An acidic protein surface with nonpolar side chains scattered among its carboxylates sets a binder two tasks: to cover the greasy patches, and to find partners for the polar groups that lose their water as a result. Here the surface belongs to a bacterial HEAT repeat domain-containing protein, and the binder is a 121-residue nanobody. Every structure and effect described is a prediction, and none rests on a binding measurement.

Target sequence: MKFKNAFAPTEDELREWAKDPDAEYPDEMSQDWDLILADFDMAPTLITLACEESPNRKFFISCLYILAGDCVRVGVRKAAIEKVENLFKLVPKDAPKDLQLWIKRSQILFEQPSSYEYQGWGYGDLAYNSDT

Starting nanobody: QVQLVESGGGLVQAGGSLRLSCAASGFTVSDYIMHWYRQAPGKEREWVAAISLRRDEPHYADSVKGRFTISRDNAKNTVYLQMNSLKPEDTAVYYCNVIIKDELLSKVDYWGQGTQVTVSS

Here is the predicted structure of the unmutated complex.
Amino acid sequence: MKFKNAFAPTEDELREWAKDPDAEYPDEMSQDWDLILADFDMAPTLITLACEESPNRKFFISCLYILAGDCVRVGVRKAAIEKVENLFKLVPKDAPKDLQLWIKRSQILFEQPSSYEYQGWGYGDLAYNSDT
Amino acid sequence: QVQLVESGGGLVQAGGSLRLSCAASGFTVSDYIMHWYRQAPGKEREWVAAISLRRDEPHYADSVKGRFTISRDNAKNTVYLQMNSLKPEDTAVYYCNVIIKDELLSKVDYWGQGTQVTVSS
């Protein structure tokens, strides 16, 4: 699949990509696509797609872990934390349990920033917590 | 005050080589994905190469694979594009680019002013 702009893909492009279990990252993104997409402007799209059934939905949750982790990774960014906490309001009450877990873990992280660890948050591996 | 300054462009005959430099200030090049883009007259800007943050791994557009090499020198805070076996279709303004997350974790896009590469047949 080709993206018009893989640095800022549309929700429809990401939804199409998410349906293909053999999908690969765009070449220009390599192993860094999750880092690129883990920003505040993409977060509503990531939440929407994390709520939809697809082979690749965990990728969107991994981006959300990276985003929350970045609030504390290089020092505590209180304004960023507040913006991410407002994103929790976008998550439906009946959202998948792994997305609800992202909220809970992020809240714990924001209360205890010293609990940050790079593999879980920086790589987003906590999204695969049942698989790790 | 993020700044990117490209240099090393010029006129070269087909089959020749050039090395472009992108000198960065206001951030550390090893902390971000660094990119080269190019824009030929009358065409949209196109991605050429990236060097990833993780694993320091290079990636290339199909049109330049095997001919171009991206690298970085962290001591000089500089990214390079070594261009070999140049073709007339490589004629373009070449831009260095970085995307940085601000204090609110929104992406901010930074570009250099570009350096002209002209490949004569």

Numbering runs sequentially along each chain and follows no antibody scheme. Mutations are always in the binder, and target residues are marked as such. Each variant is built on and compared with the current lead, initially the starting nanobody.

E103Y, in CDR3, is predicted to be neutral. Glutamate and tyrosine alike only graze target R77 and A80, so the ring finds little to do and is not kept.

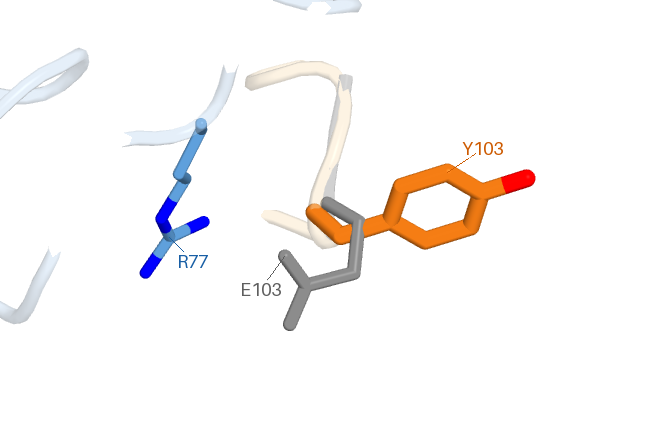
E103Y beside target R77, with the old side chain in gray, the new one in orange and target residues in blue. Dashes in these pictures mark polar contacts in a single prediction; some don't hold up in repeat predictions, and the text doesn't count them.

S106R, also in CDR3, leaves predicted binding about the same and is set aside. Serine scarcely reaches the target, whereas arginine forms a salt bridge with target D41. It also approaches target K83, whose like charge may cancel the gain.

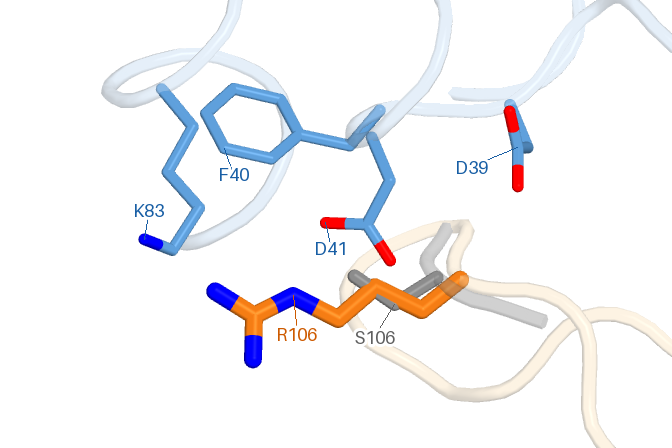
S106R with target D39, F40, D41 and K83.

E103Y+S106R+D109F is predicted to bind better and becomes the current lead. Y103 rests against target A79 and R106 against target D41. In CDR3, D109 had no stable contact, but F109 meets the ring of target F7. This aromatic pairing is a plausible source of the gain, although D109F is never tested alone.

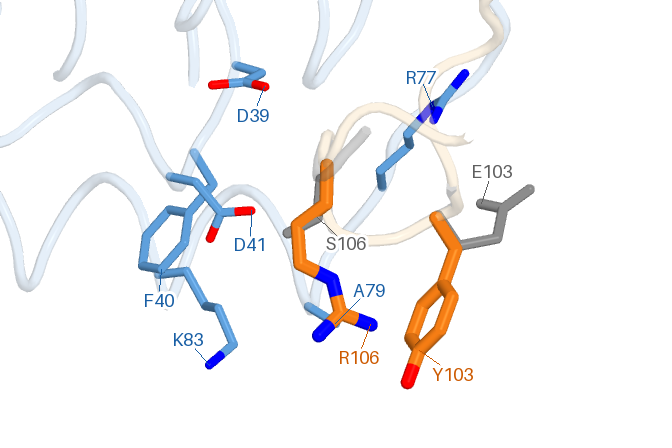
S106R and E103Y with target D39, F40, D41, R77, A79 and K83.

With I33Y+S52T+R106M, the modelled interface deteriorates. In CDR1, Y33 keeps the isoleucine's contacts and adds target M29 and a hydrogen bond to the target E28 backbone, while M106 reaches target F40. In CDR2, T52 loses the serine's hydrogen bond to target D32. That loss may matter, but the three effects cannot be separated.

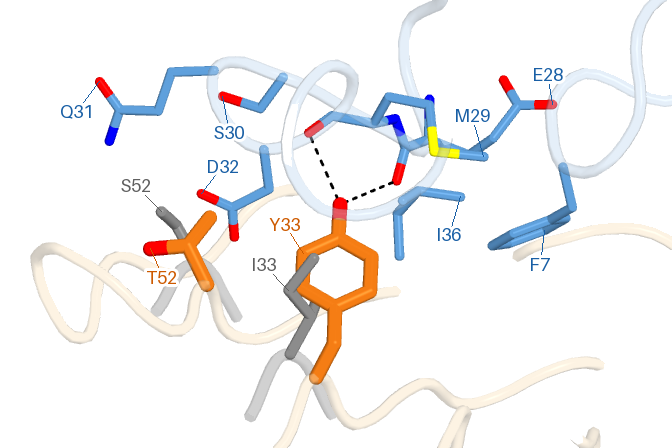
I33Y and S52T with target F7, E28 to D32, and I36.

L53A, in CDR2, is superior by the score and is carried forward. Both residues bond to target D32 through the backbone, so the leucine side chain appears dispensable. Trimming it may let the loop settle, since binder E57 gains contacts with target S30 and Q31, and binder I33 with target M29.

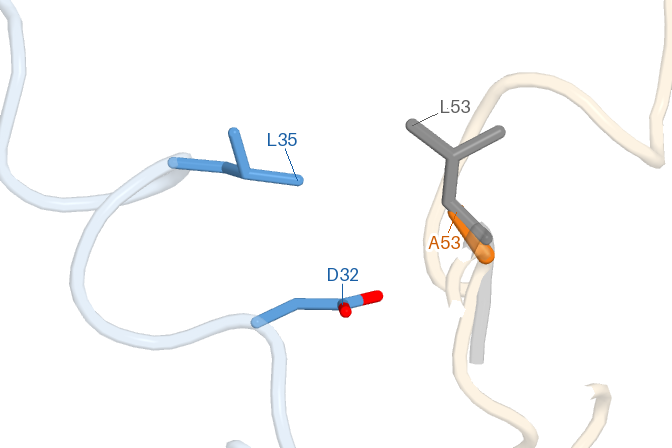
L53A with target D32 and L35.

A53H+E57L+I99F is predicted to bind far worse. H53 touches target L35 but loses the backbone bond to target D32. L57 cannot make the glutamate's side-chain hydrogen bond to target Q31. In CDR3, isoleucine touched target F7 and I36, and F99 retains only the latter. Any of these losses could contribute.

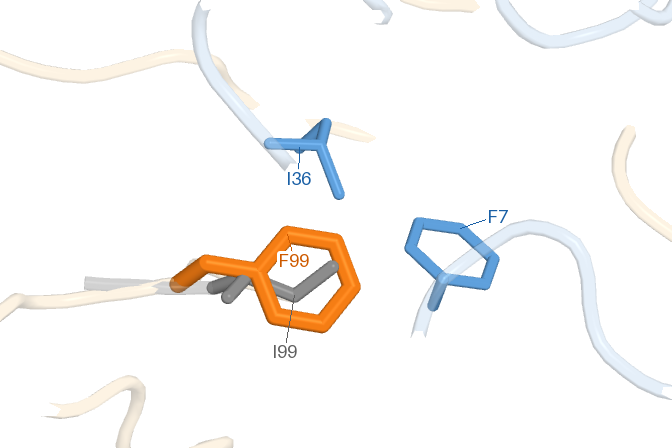
I99F with target F7 and I36.

I99Y+K101V+K107S is strongly deleterious in the prediction. Y99 preserves the isoleucine's contacts, but two CDR3 lysines disappear. K101 formed a salt bridge with target D70 and bonded to the backbone of target L35 and A38, which valine merely brushes. S107 still hydrogen-bonds to target D39, but lacks the lysine's salt bridge to it and its bonds to the backbone of target F7 and I36. Removing two cations from an acidic site is the likely cost.

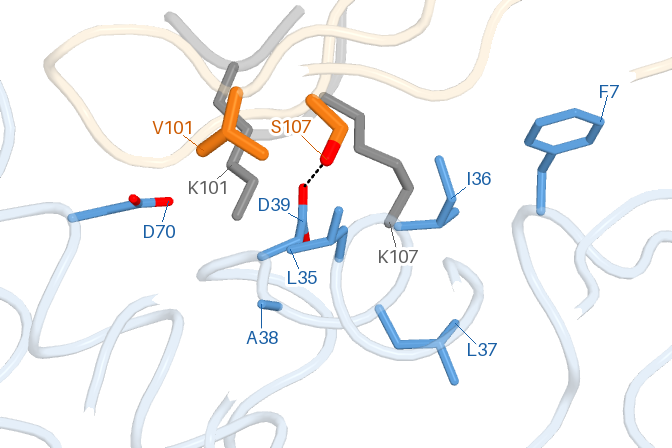
K107S and K101V with target F7, L35 to D39, and D70.

I99V+R106Y+F109E scores about level with the current lead, which stays in place. V99 still touches target F7 and I36. Where arginine lay against target D41, Y106 also covers target F40 and K83 and hydrogen-bonds to the latter. E109 gives up the contact with target F7, so gains and losses may balance.

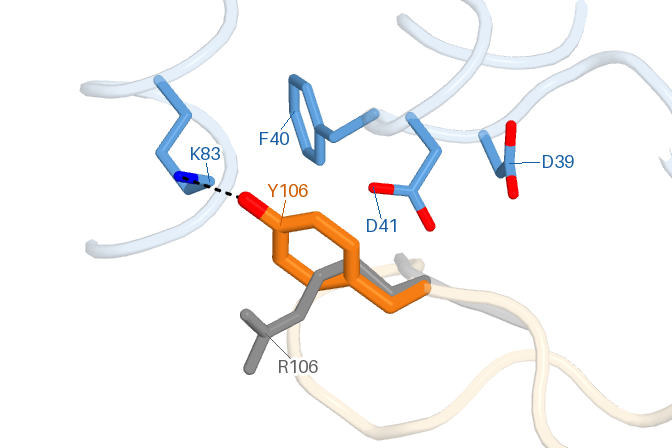
R106Y with target D39, F40, D41 and K83.

H59Q+L105W+K107V is far inferior by the score. The complex cannot be modelled reliably, so only the old contacts are informative. In CDR2, H59 hydrogen-bonded to target S30. In CDR3, L105 nestled among target L67, D70, C71, R77 and A80, where tryptophan may be too large. Valine also removes the charge of K107.

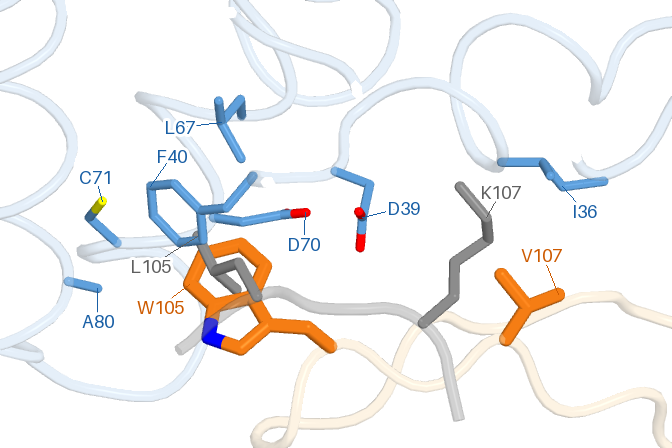
L105W and K107V with target I36, D39, F40, L67, D70, C71 and A80.

Predicted binding is much worse for I99L+K101Y+L105N, which also lacks a dependable pose. Tyrosine cannot replace the salt bridge from K101 to target D70, and asparagine would put a polar amide in the largely nonpolar pocket of L105. Both explanations are tentative, and the share of I99L is unknown.

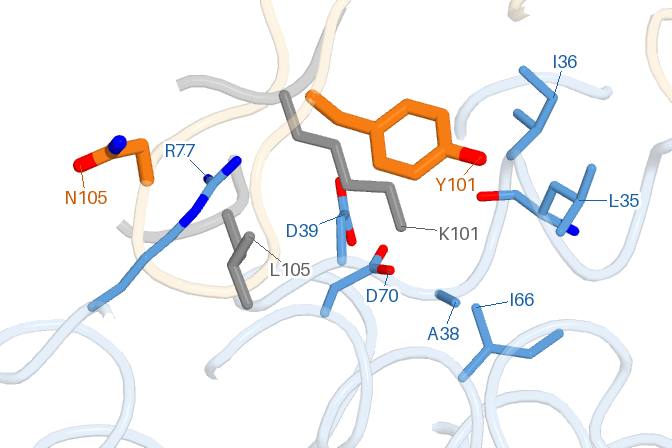
L105N and K101Y, laid onto the earlier design's pose, with target L35, I36, A38, D39, I66, D70 and R77.

R54L, in CDR2, makes the modelled interface deteriorate sharply. Arginine formed a salt bridge with target D34, bonded to the target Q31 backbone and lay along target L35 and Y123. Leucine offers only nonpolar contact with target Y118 and Y123, which is apparently a poor substitute.

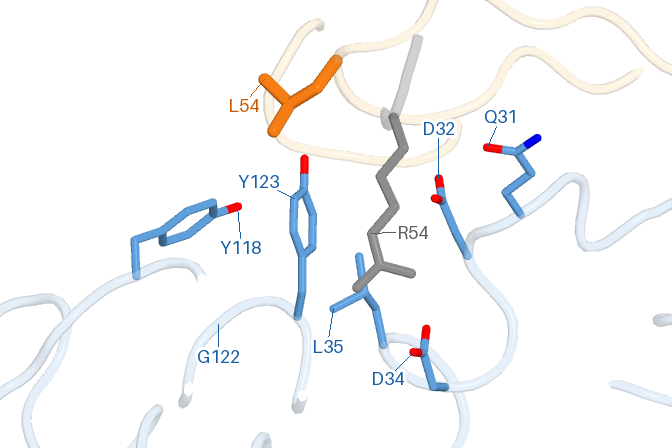
R54L with target Q31, D32, D34, L35, Y118, G122 and Y123.

A50R+S52N+R54N, all in CDR2, is predicted to be highly deleterious. Unlike alanine, R50 forms a salt bridge with target D32 and bonds to the backbone of target E28 and M29. N52 remains peripheral, as serine was, while N54 loses the arginine's interactions and only skims target Y118 and Y123. A cation elsewhere in the loop does not seem to compensate.

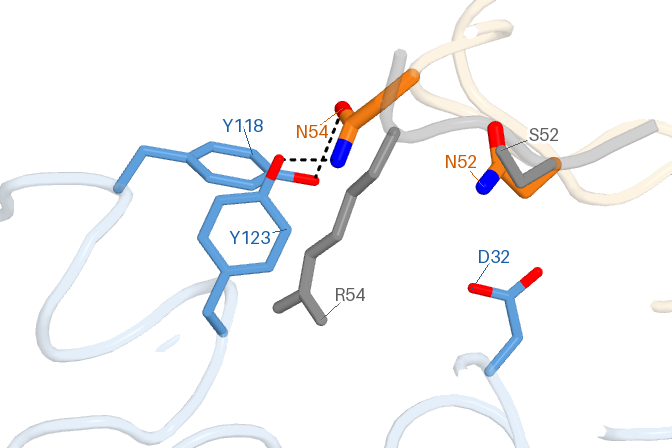
R54N and S52N, with the old binder laid onto the new pose, near target D32, Y118 and Y123.

I99K is predicted to bind far worse. Lysine retains contact with target F7 but loses target I36 and finds no acidic partner, while binder K101 loses its bond to the target L35 backbone. Even on this acidic target, a charge in a nonpolar patch probably costs more in desolvation than it returns.

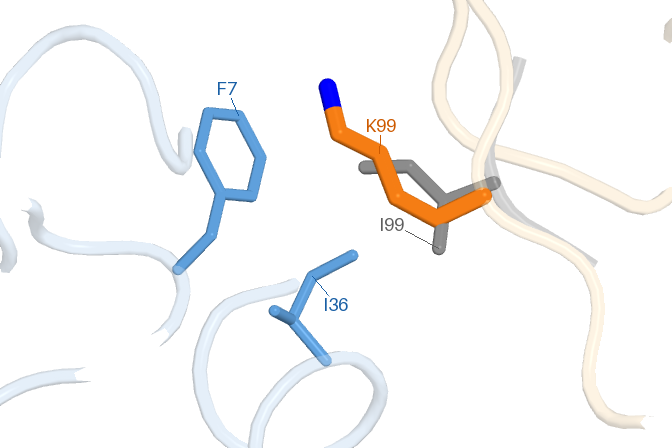
I99K with target F7 and I36.

A53H alone is inferior by the score. Histidine keeps the backbone bond to target D32 and adds a hydrogen bond to target Y118, although binder E57 loses some contact with target Q31. The contacts do not clearly explain the decline, but alanine's advantage over both leucine and histidine suggests that bulk is unwelcome here.

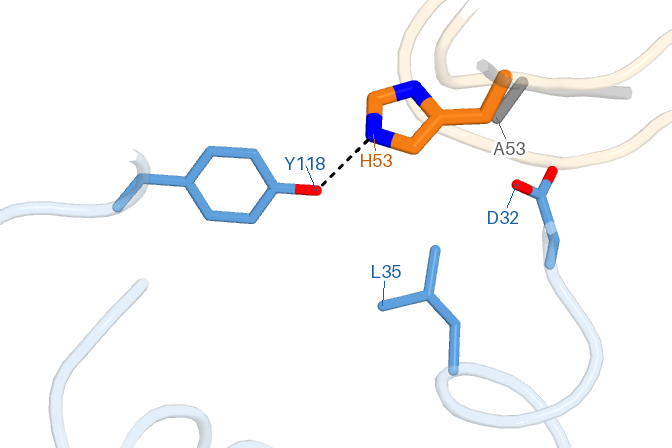
A53H with target D32, L35 and Y118.

For R54V, the predicted penalty is large. Valine touches only target Y123, and the links to target D34, Q31 and L35 are gone. As with leucine, this points to a need for arginine's reach and charged tip.

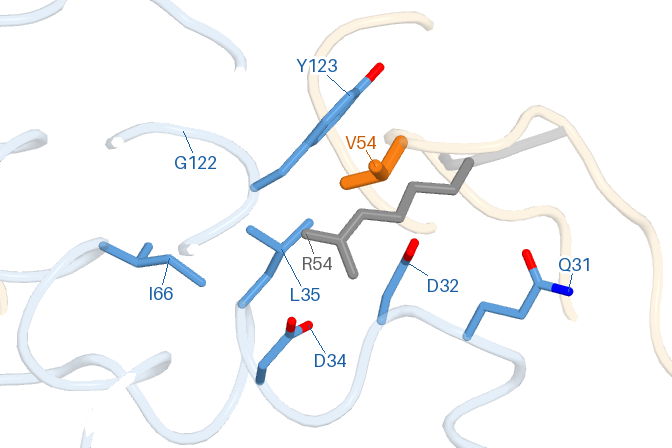
R54V with target Q31, D32, D34, L35, I66, G122 and Y123.

A53L+K101Y+L104D is expected to bind much worse, and its placement is too uncertain to assign contacts. It restores bulk at 53, removes the salt bridge to target D70, and puts a carboxylate where the CDR3 leucine leaned on target A79 and K83. No single mutation can be blamed.

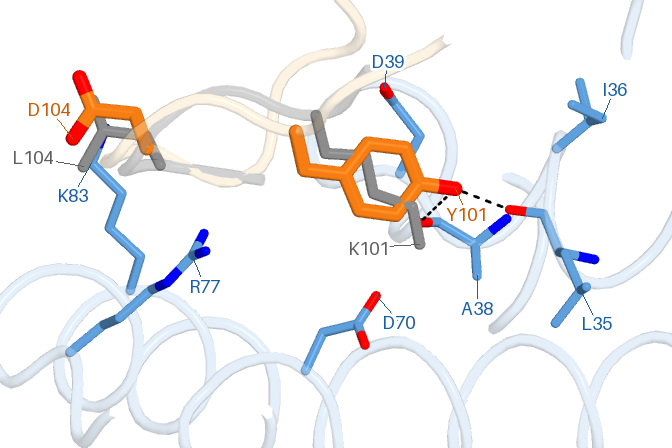
K101Y and L104D with target L35, I36, A38, D39, D70, R77 and K83.

With H59A+I99V+R106Y, the modelled interface improves, and the variant becomes the current lead. A59 gives up the histidine's hydrogen bond to target S30. V99 holds target F7 and I36, Y106 again spans target F40, D41 and K83, and binder Y103 gains a backbone bond to target R77. The earlier, neutral variant with I99V+R106Y kept H59 and lost F109, so the difference may reflect retaining F109, shrinking residue 59, or both.

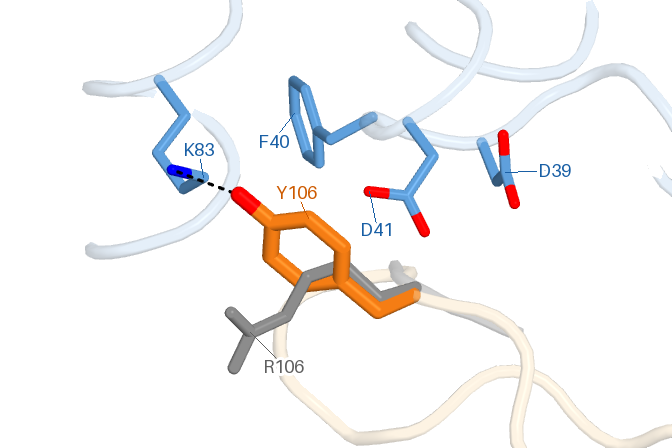
R106Y with target D39, F40, D41 and K83.

K107R is predicted to be deleterious despite conserving the charge. Arginine keeps the salt bridge with target D39 and the bond to the target F7 backbone, but loses the bond to target I36. Binder L105 also loses its backbone pairing with target F40. The broader guanidinium group may fit less well than lysine's compact ammonium.

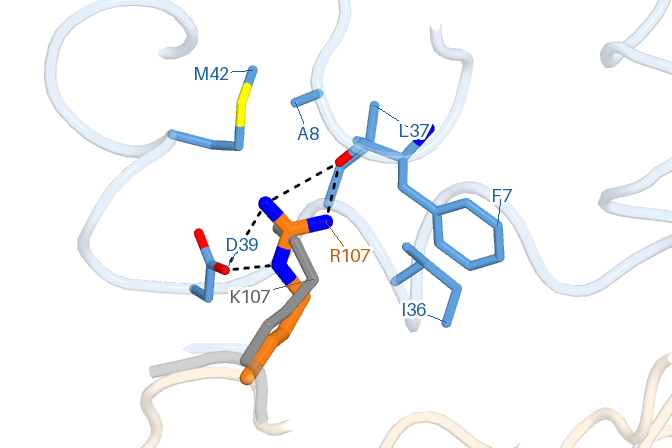
K107R with target F7, A8, I36, L37, D39 and M42.

The best design overall is therefore the H59A+I99V+R106Y variant, which differs from the start by L53A+H59A+I99V+E103Y+S106Y+D109F. It is predicted to bind far better than the starting nanobody, and its interface is modelled with confidence.

Final nanobody: QVQLVESGGGLVQAGGSLRLSCAASGFTVSDYIMHWYRQAPGKEREWVAAISARRDEPAYADSVKGRFTISRDNAKNTVYLQMNSLKPEDTAVYYCNVVIKDYLLYKVFYWGQGTQVTVSS

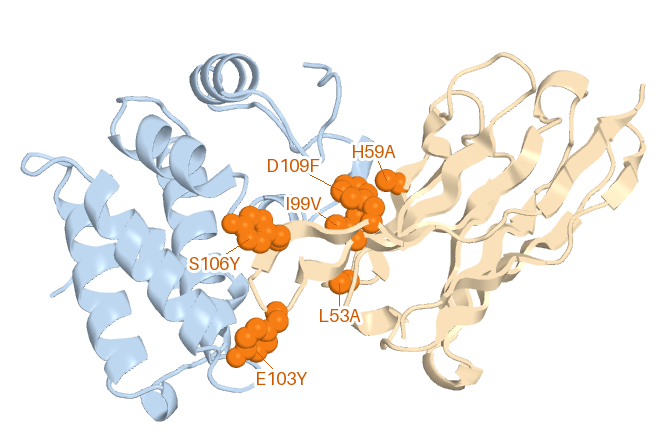
The final complex, with the target in pale blue, the binder in pale orange and the side chains that differ from the start as orange spheres.

For this target, the predictions favor precisely placed cations: binder R54 against target D34, K107 against target D39, and K101 against target D70, each also bonding to the target backbone. Single mutations support the first two, while the evidence for K101 comes from combinations, as does that for leucine in the pocket at 105. They also favor a small residue at 53 and isoleucine or valine at 99, against target F7 and I36. Aromatic rings at 103, 106 and 109 and alanine at 59 are favored only as parts of combined changes. The changes to avoid are shortening or neutralizing the three cations, replacing K107 with arginine, enlarging residue 53, and placing lysine in the nonpolar patch at 99.